# Refining a helical minibinder against XerC

The target is XerC from Alphaproteobacteria, a tyrosine recombinase of the kind that separates chromosome dimers before cell division. The sequence used may cover only one domain.

Target sequence: MSQNASTSQLTSWQEGWLNWLRAERNYADHTLDGYARDVEIYLSFLHANGGTYTPPDRHDFRAFLASQQADDLGHATLARRVSAVRNFYRFGVRNGYLGDTDISWMKPPKRPHVIPKDLPQTDIKDILRIIETSGQPEWQQKRDIGFLMLLYGCGLRLSEALSLTAADIPLSNWLQITGKGGKTRDVPVLKAVADAVEDAAKACPFQPEGGESFWRSNRGGPLNARAVQRMVEAIRLKLGLPAHVTPHTLRHAFATHLLAGGGDLRAIQQLLGHASLSTTQRYTHVDSDQLLNVHKQTHPRAK

The site combines a helical surface, running from H248 to A260, with a loop around P116, a basic patch formed by R157, K180 and R185, and a strand carrying V187 and P188. A 78-residue minibinder lies across it, mainly using its second and third helices.

Starting binder: MSEEFREFLERLTKEERLELLSDLFQVYQRLYLIKEKLKEKGAPEEYVEAVEKAMGEVDDIEHDVMVFGQEKLYEEQR

Folding the sequences together gives this model.
């Protein structure tokens, strides 16, 4: 559909798209709400700036990205908007709202290539937040969040995090880790980490028992290192993070943040708690406005 | 880790341990990028594996430095 198409044609496309995501793709409700808003923002931008709806124009898209960066938008939010817009157009092509066209160029801006450095705390937050924009079922989103929070929040090697068994859950305040050479160590488990792992456990449709691996792949078998590396790579690409960002980078970031910060686990707890709370608040923004309107209706001049 | 290495780390300041950790990380990440380039260009598997072995050796040292630092901090919290 071009910008000259009627509003009813765009509305039909948007409604069909959201119905498809809900009914056929089983997108989590918070992902649907965010995607709907992000596409609405993009289409409004095109309308206001004389852009073309169909086919999508690279110059219009670059102008959109620039407008979002001028509004001081975080990387996770921008990446989610790009993901939503791409998903919308892919649906449009598949369902005849526009002709066959390549939309693979719709990407967030790459960050400059630099010498490999530690991930800042803001990137840790973005990594955790972006998982909720994936096209995965909610249980897989909770699994991936819980796994990365364990990996970062406890500073584990990938193999150590993967070695968790069903018998280890629920996590206590301390976790015994068996490392290379059979040596053990005890690591503290922050409340934010334990809560995220518990959320993953509750959402998981499989029932591992006893000594079976706790972390399950999409198909129900044990989660393996390659799957985690692919998950981190997908996040890296969505956020435009440097090519060296891997699960190893997360473990190193924890050590750096902990040791440089004087060992204050409360600071790391706050970081991880803020990431969770901020993500929830962001995708329920419309609901927050509705709650304020209900309060105003109930107490129109509360003084 | 060996007792000898633990004694070495004990003699370092916090800042010196963080610098060592940063240097090991930088070496690991450079090796990772070399590995990815070799794979992209179709290098023989044995050379990719040699780089992976070097990465593993650096990771083992990095891990020992990390565990030492964590253990000292966690001792105050038990």
């Amino acid at each position: 559909m071009s910008q000259n198409a009627s509003t009813s044609q765009l509305t039909s496309w948007q409604e069909g798209w959201l119905n498809w995501l809900r009914a056929e793709r089983n997108y989590a409700d918070h992902t649907l709400d965010g995607y709907a808003r992000d596409v609405e923002i993009y289409l409004s931008f095109l309308h206001a700036n004389g852009g073309t709806y169909t086919p999508p124009d690279r110059h219009d898209f670059r102008a959109f990205l620039a407008s979002q960066q001028a509004d001081d938008l975080g990387h996770a939010t921008l990446a989610r908007r790009v993901s939503a817009v791409r998903n919308f157009y892919r649906f449009g092509v598949r369902n005849g709202y526009l002709g066959d066209t390549d939309i693979s160029w719709m990407k967030p801006p790459k960050r400059p290539h630099v010498i490999p450095k530690d991930l800042p705390q803001t990137d840790i937050k973005d990594i955790l937040r972006i998982i909720e924009t994936s096209g995965q079922p909610e249980w897989q989103q909770k699994r991936d969040i819980g796994f990365l929070m364990l990996l970062y929040g406890c500073g584990l090697r990938l193999s150590e995090a993967l070695s968790l068994t069903a018998a280890d859950i629920p996590l206590s305040n301390w976790l015994q880790i068996t490392g290379k050479g059979g040596k053990t160590r005890d690591v503290p488990v922050l409340k934010a980490v334990a809560d995220a792992v518990e959320d993953a456990a509750k959402a998981c449709p499989f029932q591992p028992e006893g000594g079976e691996s706790f972390w399950r792949s999409n198909r129900g078998g044990p989660l393996n290192a390659r799957a985690v590396q692919r998950m981190v790579e997908a996040i890296r690409l969505k956020l435009g993070l440097p090519a060296h960002v891997t699960p190893h980078t997360l473990r190193h970031a924890f050590a750096t943040h902990l040791l440089a910060g004087g060992g204050d686990l409360r600071a790391i707890q706050q970081l991880l708690g803020h990431a969770s709370l901020s993500t929830t608040q962001r995708y329920t923004h419309v609901d927050s406005d509705q709650l304020l309107n209900v309060h105003k209706q109930t107490h129109p001049r509360a003084k | 880790m060996s007792e000898e290495f633990r004694e070495f780390l004990e003699r370092l300041t916090k800042e010196e341990r963080l610098e060592l950790l940063s240097d090991l990380f930088q070496v690991y990440q450079r090796l990772y990028l070399i590995k990815e380039k070799l794979k992209e260009k179709g290098a023989p598997e044995e050379y990719v594996e040699a780089v992976e072995k070097a990465m593993g050796e650096v990771d083992d040292i990095e891990h020992d430095v990390m565990v030492f630092g964590q253990e000292k901090l966690y001792e105050e919290q038990r």

Nothing here was tested at the bench: all structures and binding effects come from computation. Each mutant is built on, and compared with, the best design so far, called the working design. All substitutions are in the binder, and residues numbered above 100 belong to the target.

## The margins of the site

The first mutant, Y28F with D60N, is predicted to bind about as well as the start. Binder residue 28 rests against target H248 with or without its hydroxyl. In helix 3, D60 forms salt bridges with R157 and K180, whereas the neutral N60 only hydrogen-bonds to R157. That charge appears dispensable here, unless F28 compensates. The starting design stays.

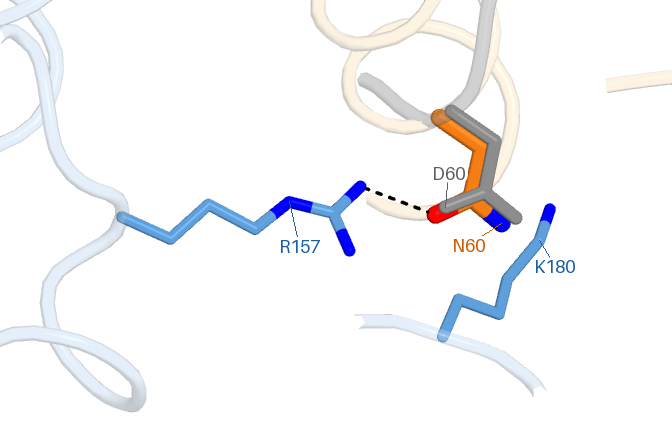
D60N beside target R157 and K180, with the old side chain gray, the new one orange and target residues blue. Dashes in these pictures mark polar contacts in a single prediction; the text goes by what most predictions agree on, which may be fewer bonds.

Q29K and Y74E together also leave predicted binding about the same. In helix 2, K29 keeps the contact with target H244 but lets go of P116. Near the end of helix 3, Y74 covers W174, V187, P188 and L258, while E74 retains only W174 and sits near the like charge of D186. New packing by binder L18 and L21 on the target's helical surface may offset these losses. Neither substitution is kept.

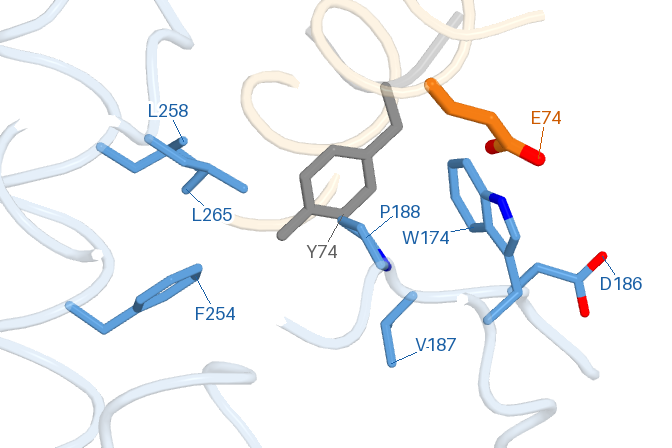
Y74E with target W174, D186, V187, P188 and L258.

Combining Q26D with R30I is predicted to impair binding. Both helix 2 positions previously made little or no contact. Now both pack on target I115, and binder L33 reaches P116. The added contacts do not explain the decline, and the pair is dropped.

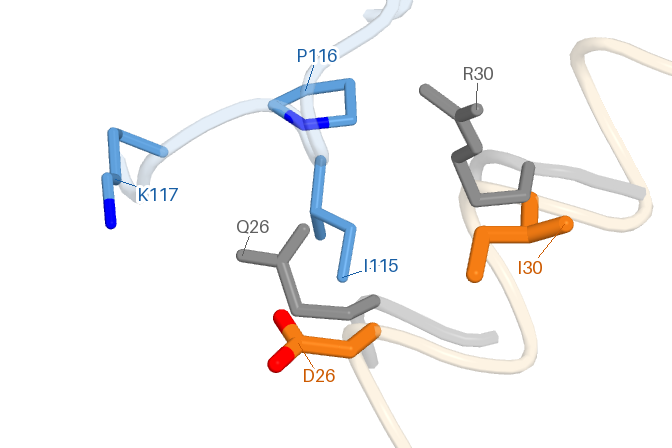
Q26D and R30I beside target I115, P116 and K117.

## Helix 3 and its neighbors

The mutant carrying H63M, L73H and E76L is predicted to bind more tightly. H63 touches only target R157, but the flexible M63 lies against R157, R185 and R251, whose long side chains offer nonpolar surface as well as charge. H73 gives up leucine's packing on L258 and L259 and hydrogen-bonds to the backbone of G263. L76 merely grazes G262.

The binder also shifts, letting its K14 hydrogen-bond to the backbone of target A260 and its L18 and L21 gain packing. No one substitution can be credited, and all three enter the working design.

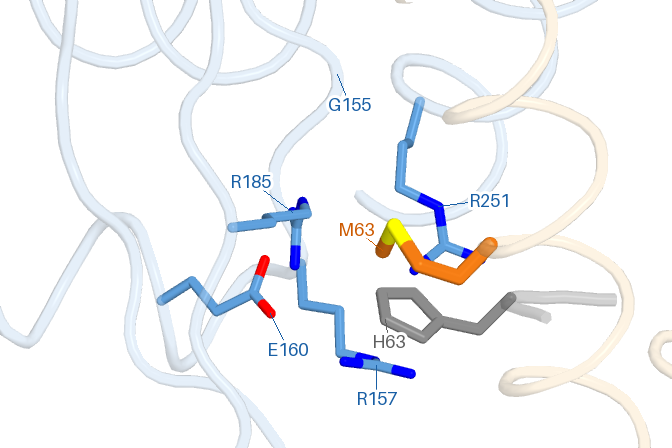
H63M among target R157, E160, R185 and R251.

With V65S and Y74G, the binder is predicted to bind more weakly. V65 has only a glancing contact with target L259, and Y74 now packs just on W174. Neither replacement holds a steady contact. Lost packing is a plausible cause, as is the poorer helix-forming tendency of serine and especially glycine. Both are discarded.

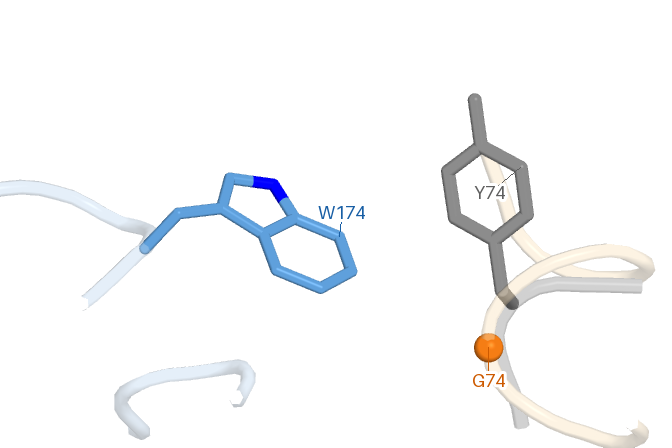
Y74G next to target W174.

## Helix 2 and the central histidines

L21I, Q26Y and V67F together are predicted to diminish binding sharply. Binder L21 spans target H252, A255, T256 and L259, but isoleucine, which branches closer to the backbone, reaches only L259. Y26 gains packing on I115 and P116, and F67 on R185, while binder L18, Q29 and M63 lose contacts. The poorer fit at position 21 may outweigh the aromatic additions, though their effects cannot be separated. The working design stands.

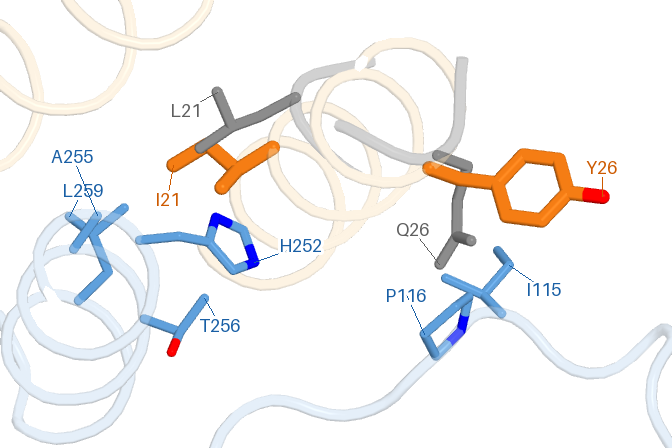
L21I and Q26Y with target I115, P116, H252, A255, T256 and L259.

The F25E, E62Y mutant is expected to be a much weaker binder. F25 packs on target H248, T249 and H252. E25 still touches H252 and hydrogen-bonds to H248, but brings a charge to a spot that a nonpolar ring had filled. Across in helix 3, Y62 trades glutamate's hydrogen bond to H248 and salt bridge with R251 for packing on R251 and H252 and a hydrogen bond to H252. The binder moves, loosening contacts at K14, L18 and L21. Either substitution could be responsible, and neither is retained.

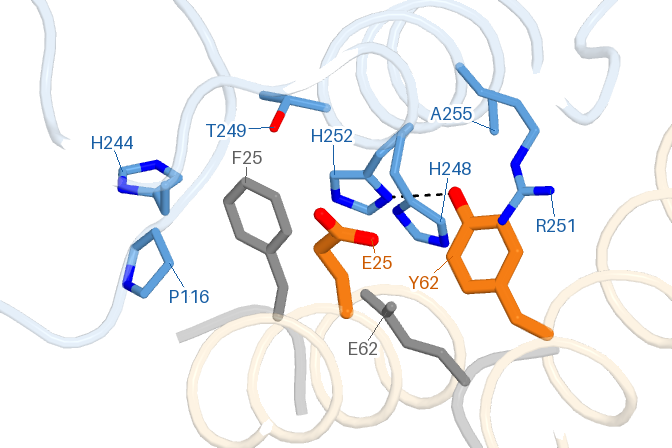
F25E and E62Y around target H248, T249, R251 and H252.

Introducing F25S, D60W and K72Y is predicted to impair binding severely. The binder can no longer be placed reliably, so its new contacts are unknown. Serine removes the ring that packed on the target's histidines, and tryptophan replaces the acid paired with R157 and K180. K72 had no lasting contact to lose. Since the D60N mutant was tolerated, lost packing at 25 or bulk at 60 seems a likelier cause than lost charge alone. This mutant is set aside.

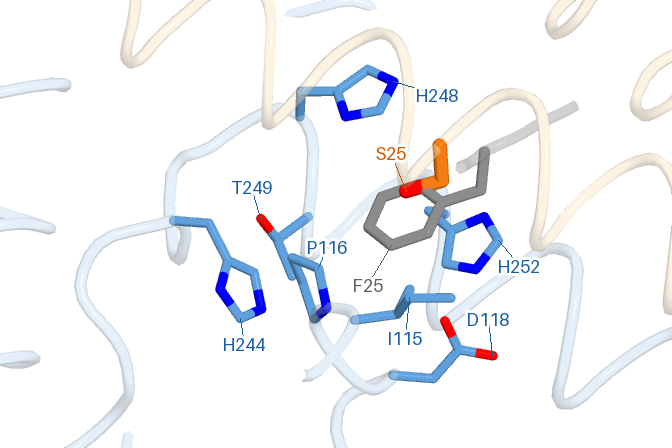
F25S near target H248, T249 and H252.

## The basic patch and the adjoining surface

M63Q paired with Y74R is predicted to improve binding. Q63 still packs on target R157 and adds hydrogen bonds to E160 and R251. An amide can both donate and accept, which may suit this mix of charges better than methionine does. R74 lies against W174, as the tyrosine did, and binder Q26 and L76 pick up contacts with I115 and G263, respectively. Both substitutions are carried forward, with the credit unresolved.

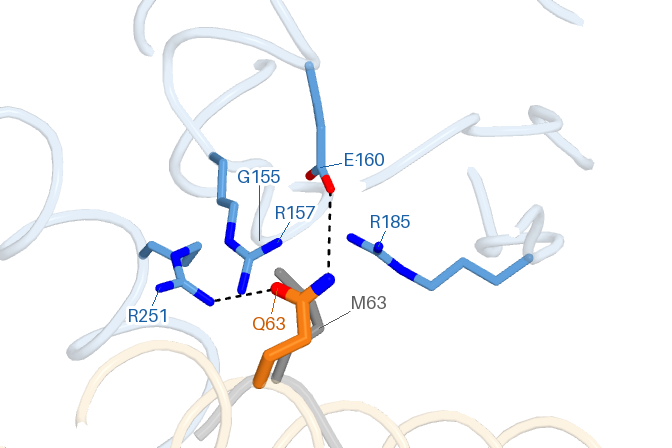
M63Q among target R157, E160, R185 and R251.

Q70F, on its own, is predicted to boost binding. In helix 3, Q70 hydrogen-bonds to the backbone of target C154 and packs on F254 and L258. Phenylalanine forfeits that bond but extends the packing to V187 and P188. Covering this nonpolar patch is apparently worth more than the hydrogen bond. Binder Q63 also moves from R157 toward R185, and H73 meets W174, while Q26 and Q29 lose contacts. F70 joins the working design.

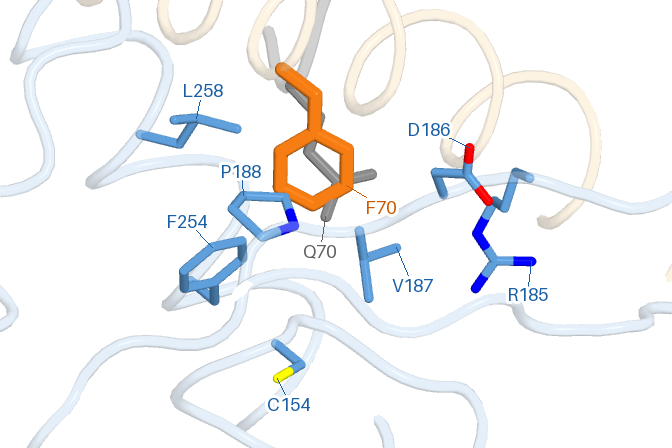
Q70F with target C154, V187, P188, F254 and L258.

The D60E, Q63W mutant is predicted to bind more weakly. E60 preserves the salt bridge with target R157. W63 packs on R157 and R185 but lacks glutamine's hydrogen bonds to R185 and R251. Their loss, or the bulk of the ring, may be the cost, although the longer acid at 60 could contribute. D60 and Q63 remain.

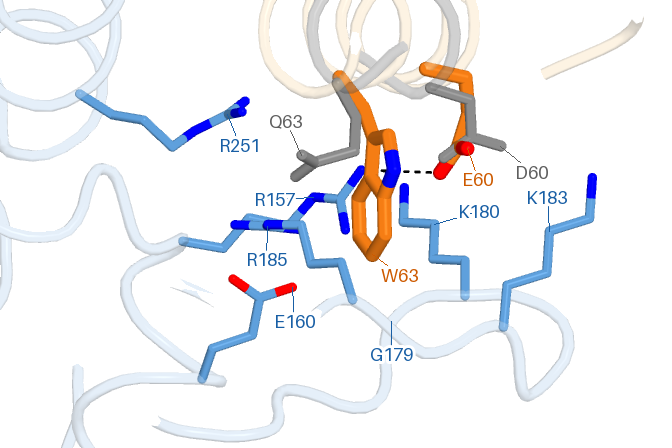
D60E and Q63W facing target R157, K180, R185 and R251.

F68Y makes no appreciable difference to predicted binding. This helix 3 phenylalanine only brushes target L259, and tyrosine makes no persistent contact, so the added hydroxyl seems to have little to act on. F68 stays.

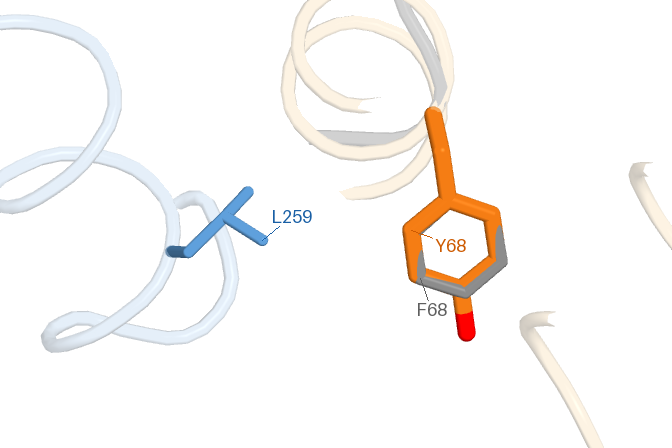
F68Y near target L259.

## Between the proline loop and the helical surface

With F25L and K53R, the design is expected to be a stronger binder. L25 keeps the contact with target H252 but leaves H248 and T249 for the loop residues P116, K117 and D118. The backbone of binder L21 gains a hydrogen bond to H252, and Q29 packs on P116 and H244 again. Neither lysine nor arginine at 53, in helix 3, engages the target steadily. Leucine is thus the likelier contributor, perhaps because it stays nonpolar while letting helix 2 settle, but it is not tested alone. Both are adopted.

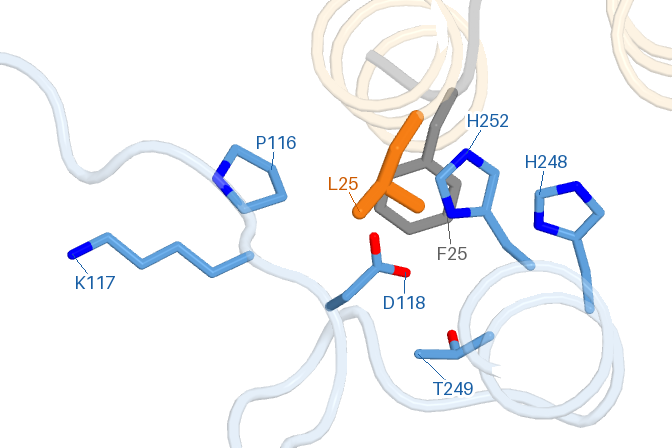
F25L between target P116, K117 and D118 and target H248, T249 and H252.

Q29M together with G69M is predicted to diminish binding greatly. M29 keeps target H244 but exchanges P116 for H252. G69 lies just within reach of L258, L259 and G263, yet M69 makes no stable contact. The binder shifts, and although its L18 and L25 gain contacts, K14 and R17 lose their hold on A260 and L259. The Q29K mutant lost P116 without a net penalty, so one inference is that a large side chain at 69 pushes the binder out of place. Neither substitution is kept.

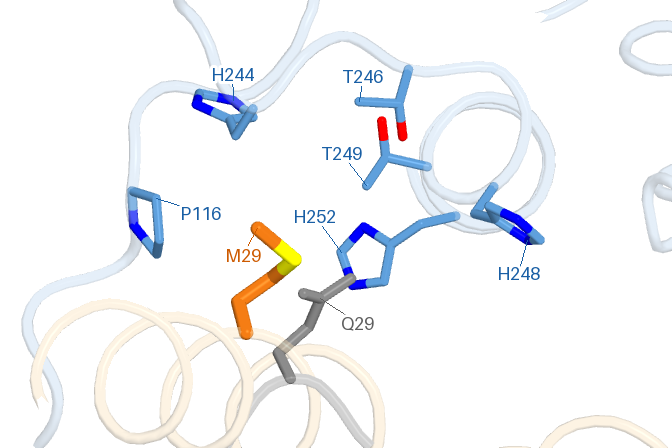
Q29M with target P116, H244 and H252.

## What the target wants

The best design overall carries F25L, K53R, H63Q, Q70F, L73H, Y74R and E76L relative to the start. It is predicted to bind much more tightly, with a confidently modelled interface.

Final binder: MSEEFREFLERLTKEERLELLSDLLQVYQRLYLIKEKLKEKGAPEEYVEAVERAMGEVDDIEQDVMVFGFEKHRELQR

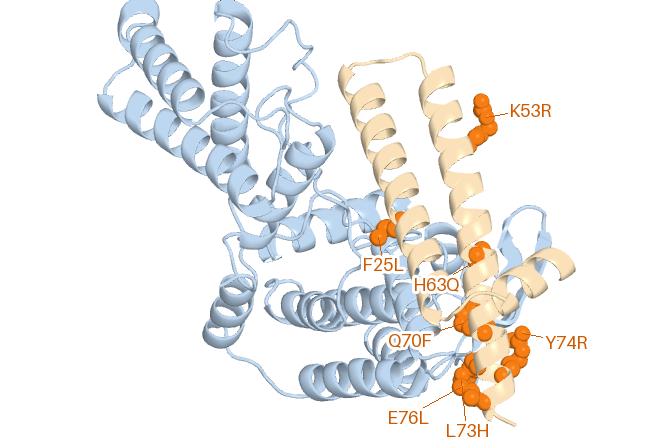
The final complex, with the target pale blue, the binder pale orange and side chains that differ from the start as orange spheres.

The predictions favor a nonpolar core. Binder L18, L21 and M66 cover the target's helical surface around A255 and L259, and leucine at 25 bridges H252 and the P116 loop. The clearest single preference is for phenylalanine at 70, against V187, P188, F254 and L258.

Around that core, the favored side chains are polar. Binder D59 and D60 meet the basic patch, though the charge at 60 may be optional. E62 hydrogen-bonds to target H248, and Q63 to R185 and R251. At the edges, binder K14 and H73 bond to the target backbone at A260 and G263.

The predictions argue against a small polar or acidic residue at binder position 25, isoleucine at 21, large aromatics at 60, 62 or 63, methionine at 29 or 69, and stripping back 65 and 74. These warnings are tentative, because each comes from combined substitutions. Extra packing around target I115 brings no predicted gain in the mutants that add it, so new contacts appear useful only when the rest of the interface stays well seated.